The target is an AsnC family transcriptional regulator from Alteromonadales, possibly a single domain of it.

Target sequence: MAKKHIKLDRMNRRILSELQSNARISNHDLSEIIGLSPSACLQRVKALEDAGFIIGYTMVTNVDKLCINVKAYAHFTLKSNTYEHCAVFEKGIRKYIEVVDCMKVNGSINYIAFMMCSTIEDFNRVCNDMMQGALGIEKITSHFVLDTAKWFGGYPLETLEWKAQEE

Starting minibinder sequence: MEEKERSYRLKSKKPNGEDYEMKVIEVDGDLYIKQKNSKGEKLYFEMFSEEFAEFLKMLMKSYDVERIN

Predicted complex (target, then binder):
């Protein structure tokens, strides 16, 4: 059966914003905030999930209270910037659990990755493993994180322009 | 533009650990750091000069650090 087209109406937009702020909210509490019956709210949430607008749920730990760690932003310069070389790097970098995220950027460097390790020696070992691999890396320049001034709290859905919906 | 250079030997405290030679270049309060292992592989770090003491403390947890110049 073909997937049903879902509209991002005002209620669905509010559902997304509320869930981003509190993913553990009960359906009952969410339905009261939105102004829907519990069954209608549940149906909308499931439809948003099925349509891929909600790609998952996660919890965020206070790693500084739990684990000895060092954090760094690693800047990667590749030996070549062709599509093929970028694809090889991207496939290879996904294998490193120490790489929390990795973004392709414009300018004199090609990628910026947020990395987390227990010690600087572990960080150096991981980076040298990347350098020795077939990832095509020319240079890694790193900046250690001194403090987290603002934690990730979700995307600013309330201030972004929503894409137009087709009828 | 004024440059200042310092070199260090980083000897891993672990028997299987990699040793490094570290070169630190200071330009107008910015530090440009290169660490090179025995295989000739290089890793780079950047920070302000006033942040170097904390960086050294982190290194000393894993390495015996000796200034060579």
């Amino acid at each position: 059966m073909a997937k049903k087209h879902i509209k991002l109406d005002r209620m669905n937009r509010r559902i997304l914003s509320e869930l981003q702020s509190n993913a553990r909210i009960s359906n009952h509490d969410l339905s009261e905030i939105i102004g829907l019956s519990p069954s209608a709210c549940l149906q909308r949430v499931k439809a948003l999930e099925d349509a891929g607008f909600i790609i998952g749920y996660t919890m965020v730990t206070n790693v500084d209270k739990l684990c000895i760690n060092v954090k760094a932003y690693a800047h990667f310069t590749l030996k070549s910037n062709t599509y093929e070389h970028c694809a090889v790097f991207e496939k290879g970098i996904r294998k490193y659990i120490e790489v929390v995220d990795c973004m392709k950027v414009n300018g004199s460097i090609n990628y910026i990755a947020f990395m987390m390790c227990s010690t600087i020696e572990d960080f150096n070992r991981v980076c040298n493993d990347m350098m020795q691999g077939a990832l095509g890396i020319e240079k890694i320049t790193s900046h250690f994180v001194l403090d987290t001034a603002k934690w990730f709290g979700g995307y600013p859905l309330e201030t972004l322009e929503w894409k137009a919906q087709e009828e | 533009m004024e440059e200042k250079e310092r070199s260090y030997r980083l000897k891993s405290k672990k028997p299987n650990g990699e040793d490094y030679e570290m070169k630190v270049i200071e330009v107008d309060g910015d530090l440009y750091i290169k660490q090179k292992n025995s295989k000739g592989e290089k890793l780079y770090f950047e920070m302000f000069s006033e942040e170097f003491a904390e960086f050294l403390k982190m290194l000393m947890k894993s390495y015996d650090v000796e200034r060579i110049n």

All structures and effects on binding here are computed rather than measured, and reflect how a structure prediction model judges the interface.

The first step combines the binder mutations E3V, E41I and F45Y, and the modelled interface improves greatly. Y45, on the binder's fourth strand, keeps the phenylalanine's contacts with target F123, S142 and F144 and adds a hydrogen bond to target N124. On the same strand, I41 gives up a hydrogen bond to target Q132 but rests against both that residue and M131, a good match for a nonpolar side chain. Binder K39 now bonds to Q132, while V3 makes no lasting contact. The credit cannot be divided, and all three mutations enter the running best.

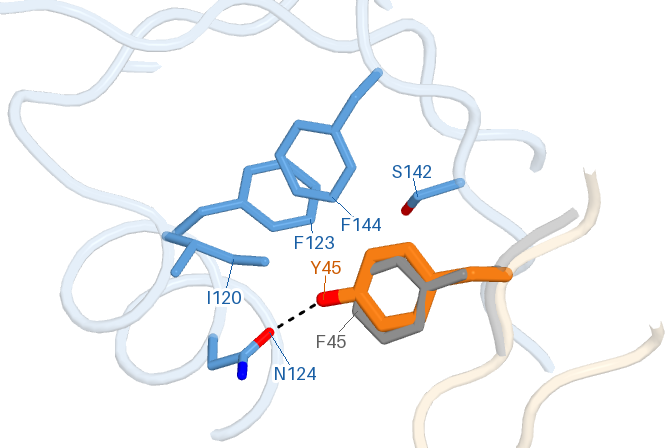
Binder F45Y beside target I120, F123, N124, S142 and F144, with the old side chain gray, the new one orange and target residues blue. Only one of the repeated predictions is pictured each time, with dashes for its possible hydrogen bonds; the description keeps to bonds found in a majority of the models.

Next come Q35P, N37T and E54T, and computed binding goes down sharply. T37 gains a hydrogen bond to target N128 and T54 reaches target L146, but P35 loses the glutamine's bond to target N124. Binder S12 and K14 also lose their hold on target E121 and D122. Proline lacks a backbone NH and may distort the third strand, although it is not tested alone. The mutations are dropped.

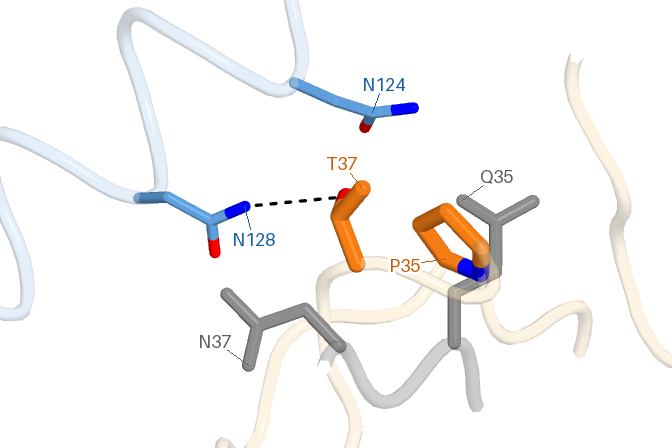
Binder N37T and Q35P with target N124 and N128.

With Y20F, Y45E and E46K, the design ranks far worse, and the model cannot place it reliably on the target. Only the old contacts offer clues. Y20F removes the hydroxyl from a residue that hydrogen-bonded to target N128, Y45E puts a charge where a ring met target F123 and F144, and E46K reverses a charge beside target T141. Any of these could contribute, and none is kept.

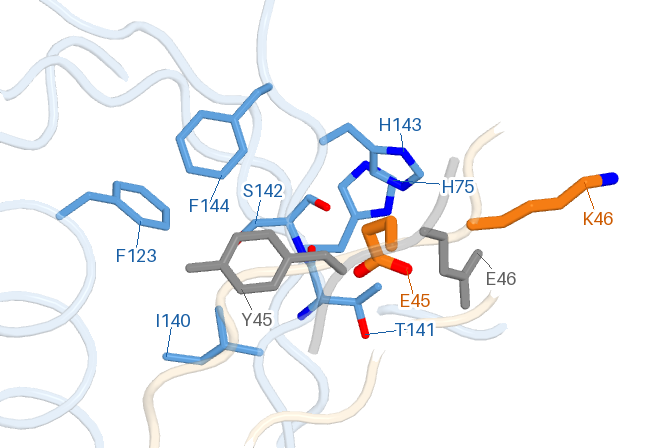
Binder Y45E and E46K, laid onto the earlier design's pose, with target residues including F123, T141, S142 and F144.

Pairing L43A with E46K also comes out far behind in the prediction, with the binding position again uncertain. L43 lay against target N124 and C127, a space alanine is probably too small to fill. E46 paired its backbone with target S142, which lysine could in principle also do. E46K is shared with the previous step but never isolated. The running best stands.

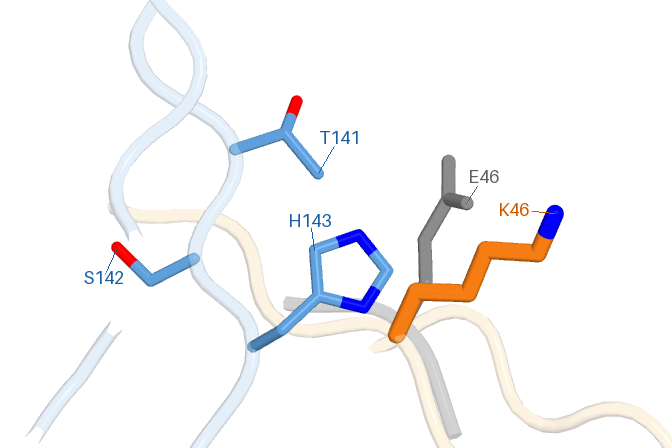
Binder E46K with target T141, S142 and H143.

The step to Y44D and M58I makes the modelled interface deteriorate badly. D44 retains the backbone hydrogen bonds to target I140 and S142 and still touches T141, but loses the tyrosine's packing against K139 and I140. In the binder's helix, I58 trades target V70 and F144 for I120. Backbone pairing alone is apparently not enough, and both mutations are discarded.

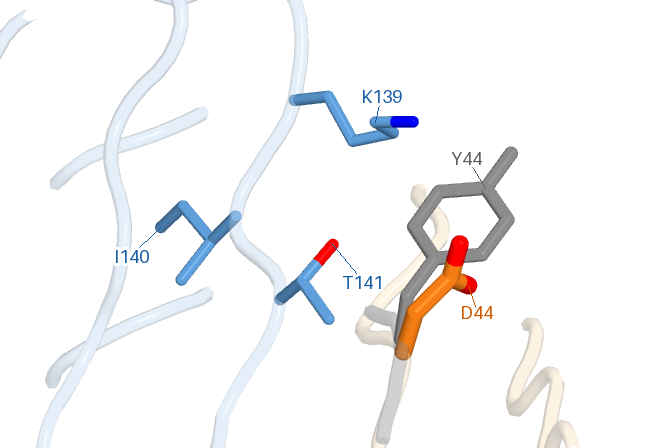
Binder Y44D with target K139, I140 and T141.

E5F, on the first strand, leaves computed binding essentially unchanged. Neither side chain holds a contact with the target, so the added ring has nothing there to cover. E5 stays.

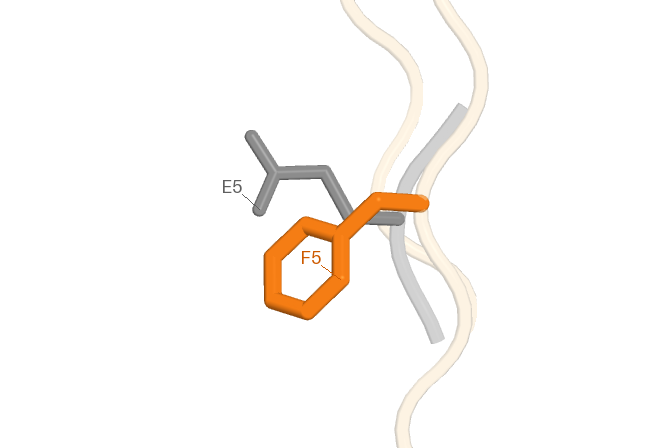
Binder E5F, with no target residue close enough to be drawn.

With L31V and E50K, the design comes out ahead in the prediction. Neither position, in the third strand and the helix respectively, engages the target before or after, so the contacts do not explain the gain. An indirect effect on the fold or overall charge is possible. Both mutations join the running best.

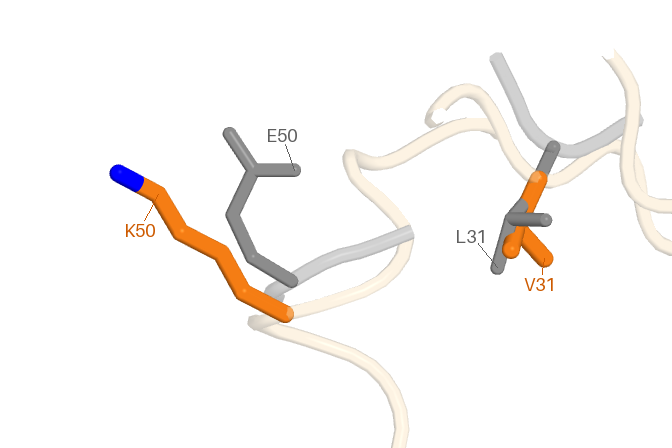
Binder L31V and E50K, with no target residue near enough to show.

Q35I ranks worse. The glutamine hydrogen-bonded to target N124, whereas isoleucine has no polar side-chain group and only grazes it. Binder S62 also loses contact with target E121. Together with the earlier proline variant, this suggests that position 35 benefits from a hydrogen-bonding side chain. Q35 is retained.

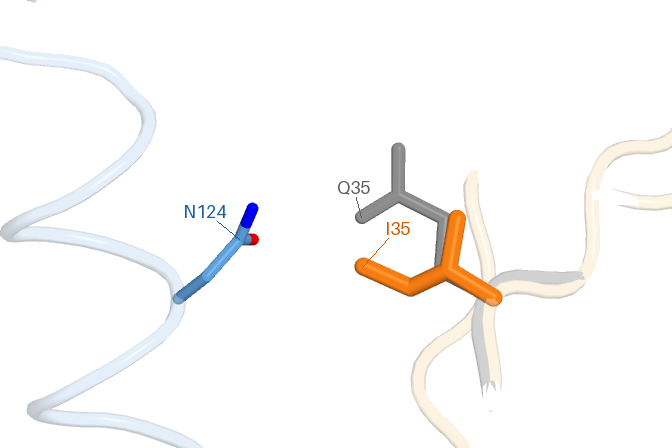
Binder Q35I with target N124.

After M60R, the modelled interface is about as good as before. This helix position makes no persistent target contact with either residue, which probably explains why it tolerates a charge. The mutation is not adopted.

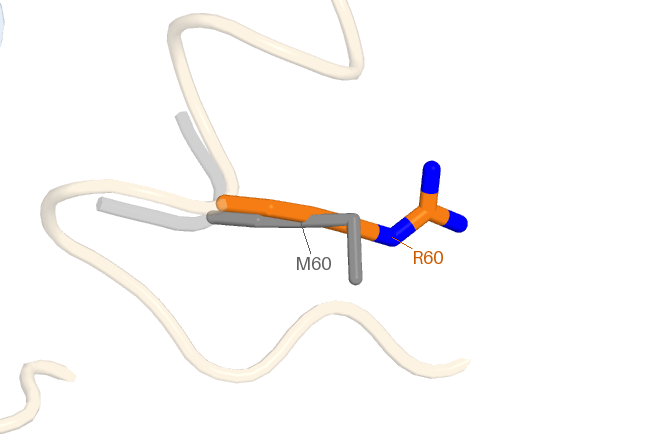
Binder M60R, with no target residue within drawing range.

Computed binding goes down with E18R. The loop glutamate only brushed target E121 and N128, and the arginine brushes E121 without forming the salt bridge its charge might suggest. Elsewhere, binder N37 and E46 gain hydrogen bonds, while M58 and S62 lose contact with target I120 and E121 respectively. These mixed shifts give no clear cause, and E18 remains.

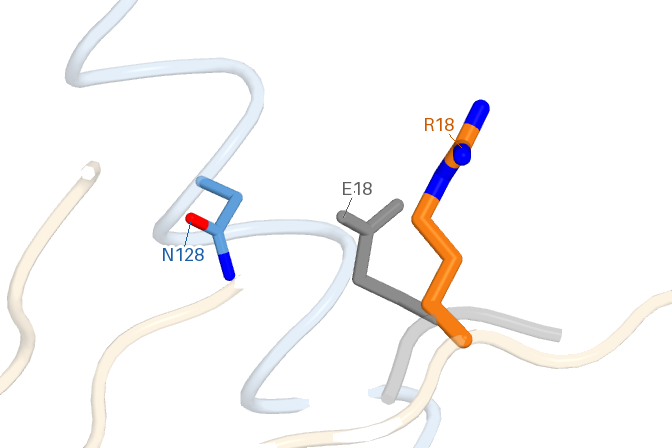
Binder E18R with target N128.

N37H and I41Q together rank much worse. H37 makes fuller contact with target N128, and Q41 still lies against target M131 and Q132, but binder K39 loses its hydrogen bond to Q132. Glutamine may be a poorer partner than isoleucine for the nonpolar methionine, though the histidine could also be responsible. Neither is carried forward.

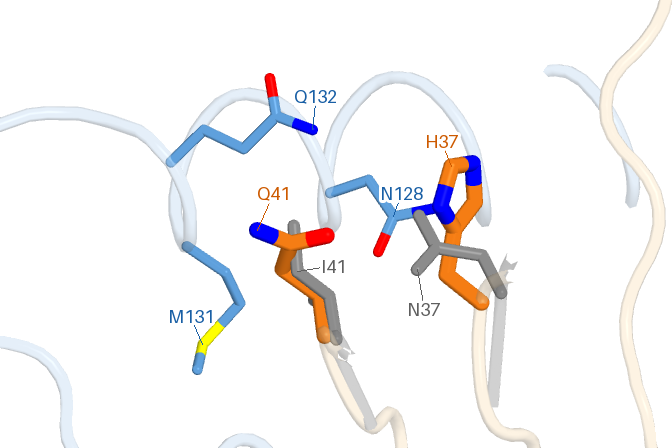
Binder I41Q and N37H with target N128, M131 and Q132.

The next step is E51H, and the modelled interface improves. Both side chains reach from the binder's helix to target L146, and the only contact change is that binder M58 leaves target I120. A largely neutral ring plausibly suits a leucine neighbour better than a carboxylate, which is costly to shield from water. H51 becomes part of the running best.

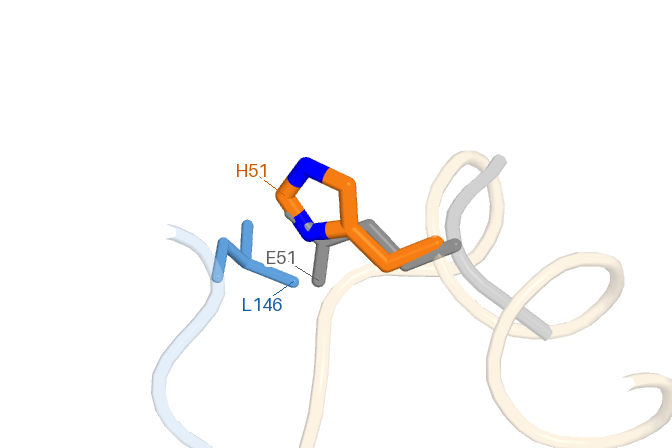
Binder E51H with target L146.

Y63S comes out well behind in the prediction. From the fifth strand, the tyrosine leaned on target E121 and hydrogen-bonded to target N124, and serine does neither. New contacts from binder I41, L43 and M58 do not make up the loss. Since serine also has a hydroxyl, the ring's bulk and reach appear to be what matter. Y63 is kept.

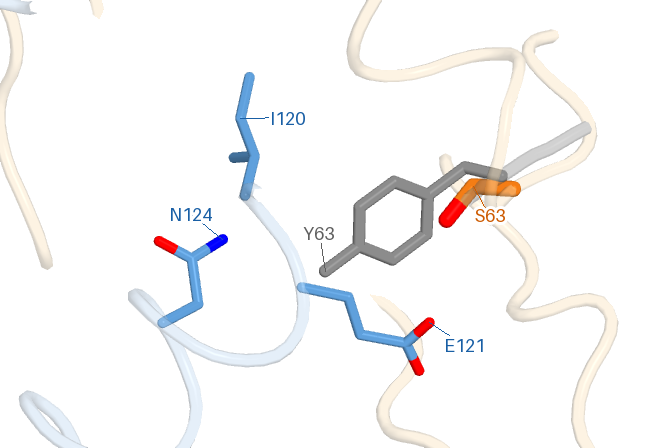
Binder Y63S with target I120, E121 and N124.

Under E46M, E54R and Y63G, computed binding falls steeply, and no dependable arrangement of the complex emerges. Glycine removes the tyrosine just seen to matter, which may be explanation enough. The effects of replacing E46, beside target T141, and E54, which had no stable contact, cannot be separated from that. The running best is unchanged.

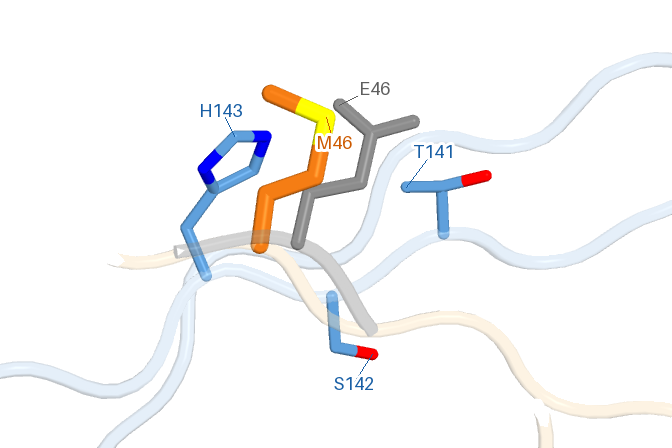
Binder E46M with target T141, S142 and H143.

L59I ranks about level with the running best. Both side chains sit against target I120, suggesting that this helix position accepts either shape of medium-sized hydrophobic residue. L59 stays.

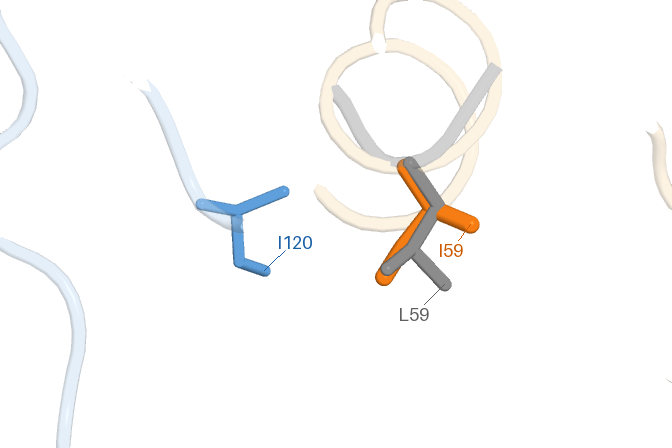
Binder L59I with target I120.

With Y44N and S62V, the modelled interface deteriorates severely, and the binder's placement becomes unreliable. Y44 covered target K139 and T141, while S62 touched target E121. As with the aspartate variant, losing the ring may weaken the paired strands, but a nonpolar valine beside the glutamate could also hurt. Both are set aside.

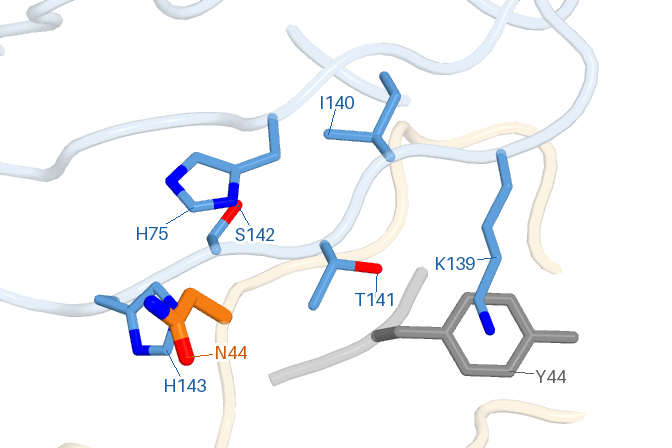
Binder Y44N, laid onto the earlier design's pose, with target H75 and K139 through H143.

E54A makes no real difference to computed binding. Neither residue keeps in contact with the target, and binder M58 regains target I120 without evident benefit. The glutamate seems dispensable, but the mutation is not taken up.

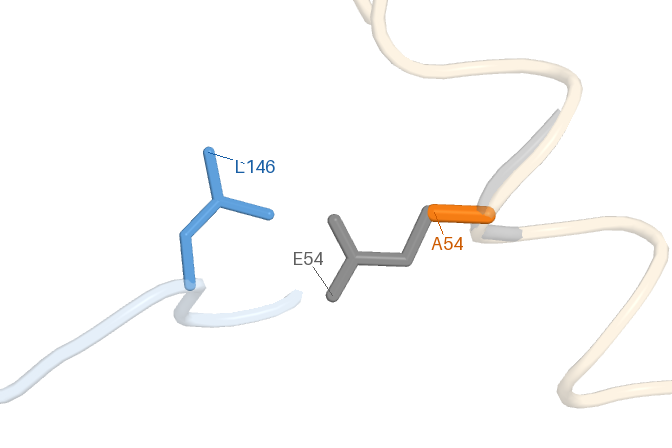
Binder E54A with target L146.

R6M, K14R and M58I together come out roughly even in the prediction. In its loop, R14 keeps the lysine's salt bridge to target D122 and adds one to E121, but also approaches the positive target R125, which may cancel the gain. I58 swaps target V70 for I120 while keeping F144, and position 6 stays out of contact. Tolerance of M58I here points to Y44D as the likelier cause of the earlier drop. The running best stays as it is.

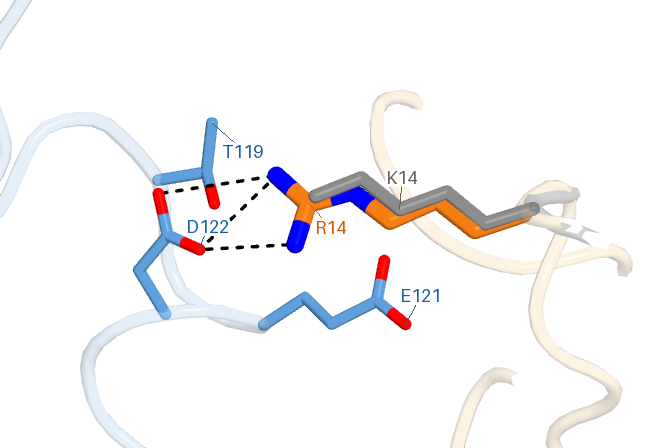
Binder K14R with target T119, E121 and D122.

The combination of S12N, K14T and Y44K ranks far worse, and the model no longer settles on a convincing complex. S12 hydrogen-bonded to target E121, and K14 formed a salt bridge with target D122 that threonine cannot make. Y44K replaces the ring with a positive charge beside target K139. Either region could account for the loss, and the mutations are discarded.

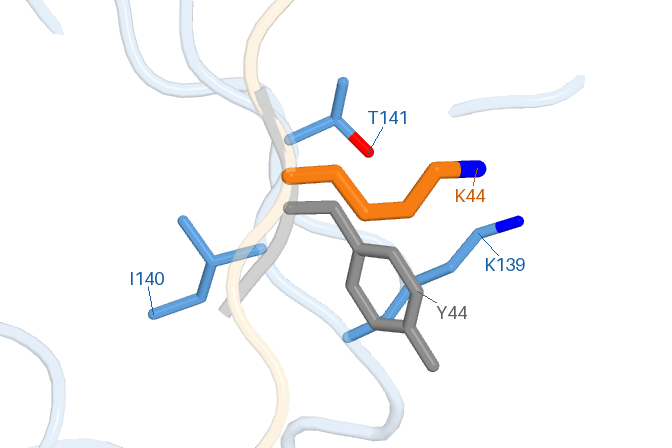
Binder Y44K with target K139, I140 and T141.

The best design overall carries E3V, L31V, E41I, F45Y, E50K and E51H. It ranks far better than the start, and its interface is predicted with confidence.

Final sequence: MEVKERSYRLKSKKPNGEDYEMKVIEVDGDVYIKQKNSKGIKLYYEMFSKHFAEFLKMLMKSYDVERIN

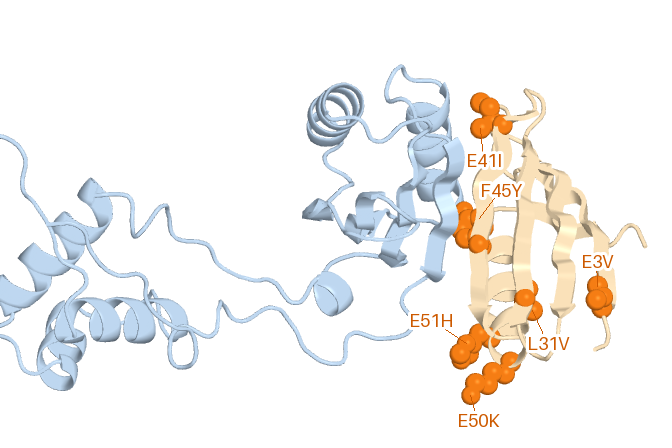
The final complex, with the target pale blue, the binder pale orange and side chains that differ from the start as orange spheres.

For this target, the predictions favor a binder strand whose backbone, at positions 44 and 46, pairs with target I140 and S142. The best design adds a tyrosine at 44 over target K139 and T141, and another at 45 that meets target F123 and F144 while bonding to N124. Nonpolar I41 and L43 cover target M131 and C127. From the binder's helix, hydrophobic F55, M58 and L59 cover target V70, I120 and F144, and histidine is preferred to glutamate at 51, beside target L146.

Along the target's helix, the predictions favor polar groups with enough reach. Binder Q35 and Y63 bond to N124, the clearest cases because each was mutated alone. Binder Y20, K39 and S12 bond to target N128, Q132 and E121 respectively, and a positive residue at 14 pairs with D122.

They disfavor shrinking Y63, making position 35 nonpolar and placing arginine at 18. Every variant that replaces Y44 or E46, or that carries L43A, Y45E or I41Q, also ranks far worse, although always alongside other mutations. Binder positions 5, 54 and 60 tolerate the single mutations tried, while V31 and K50 show that residues away from the interface can still shift predicted binding.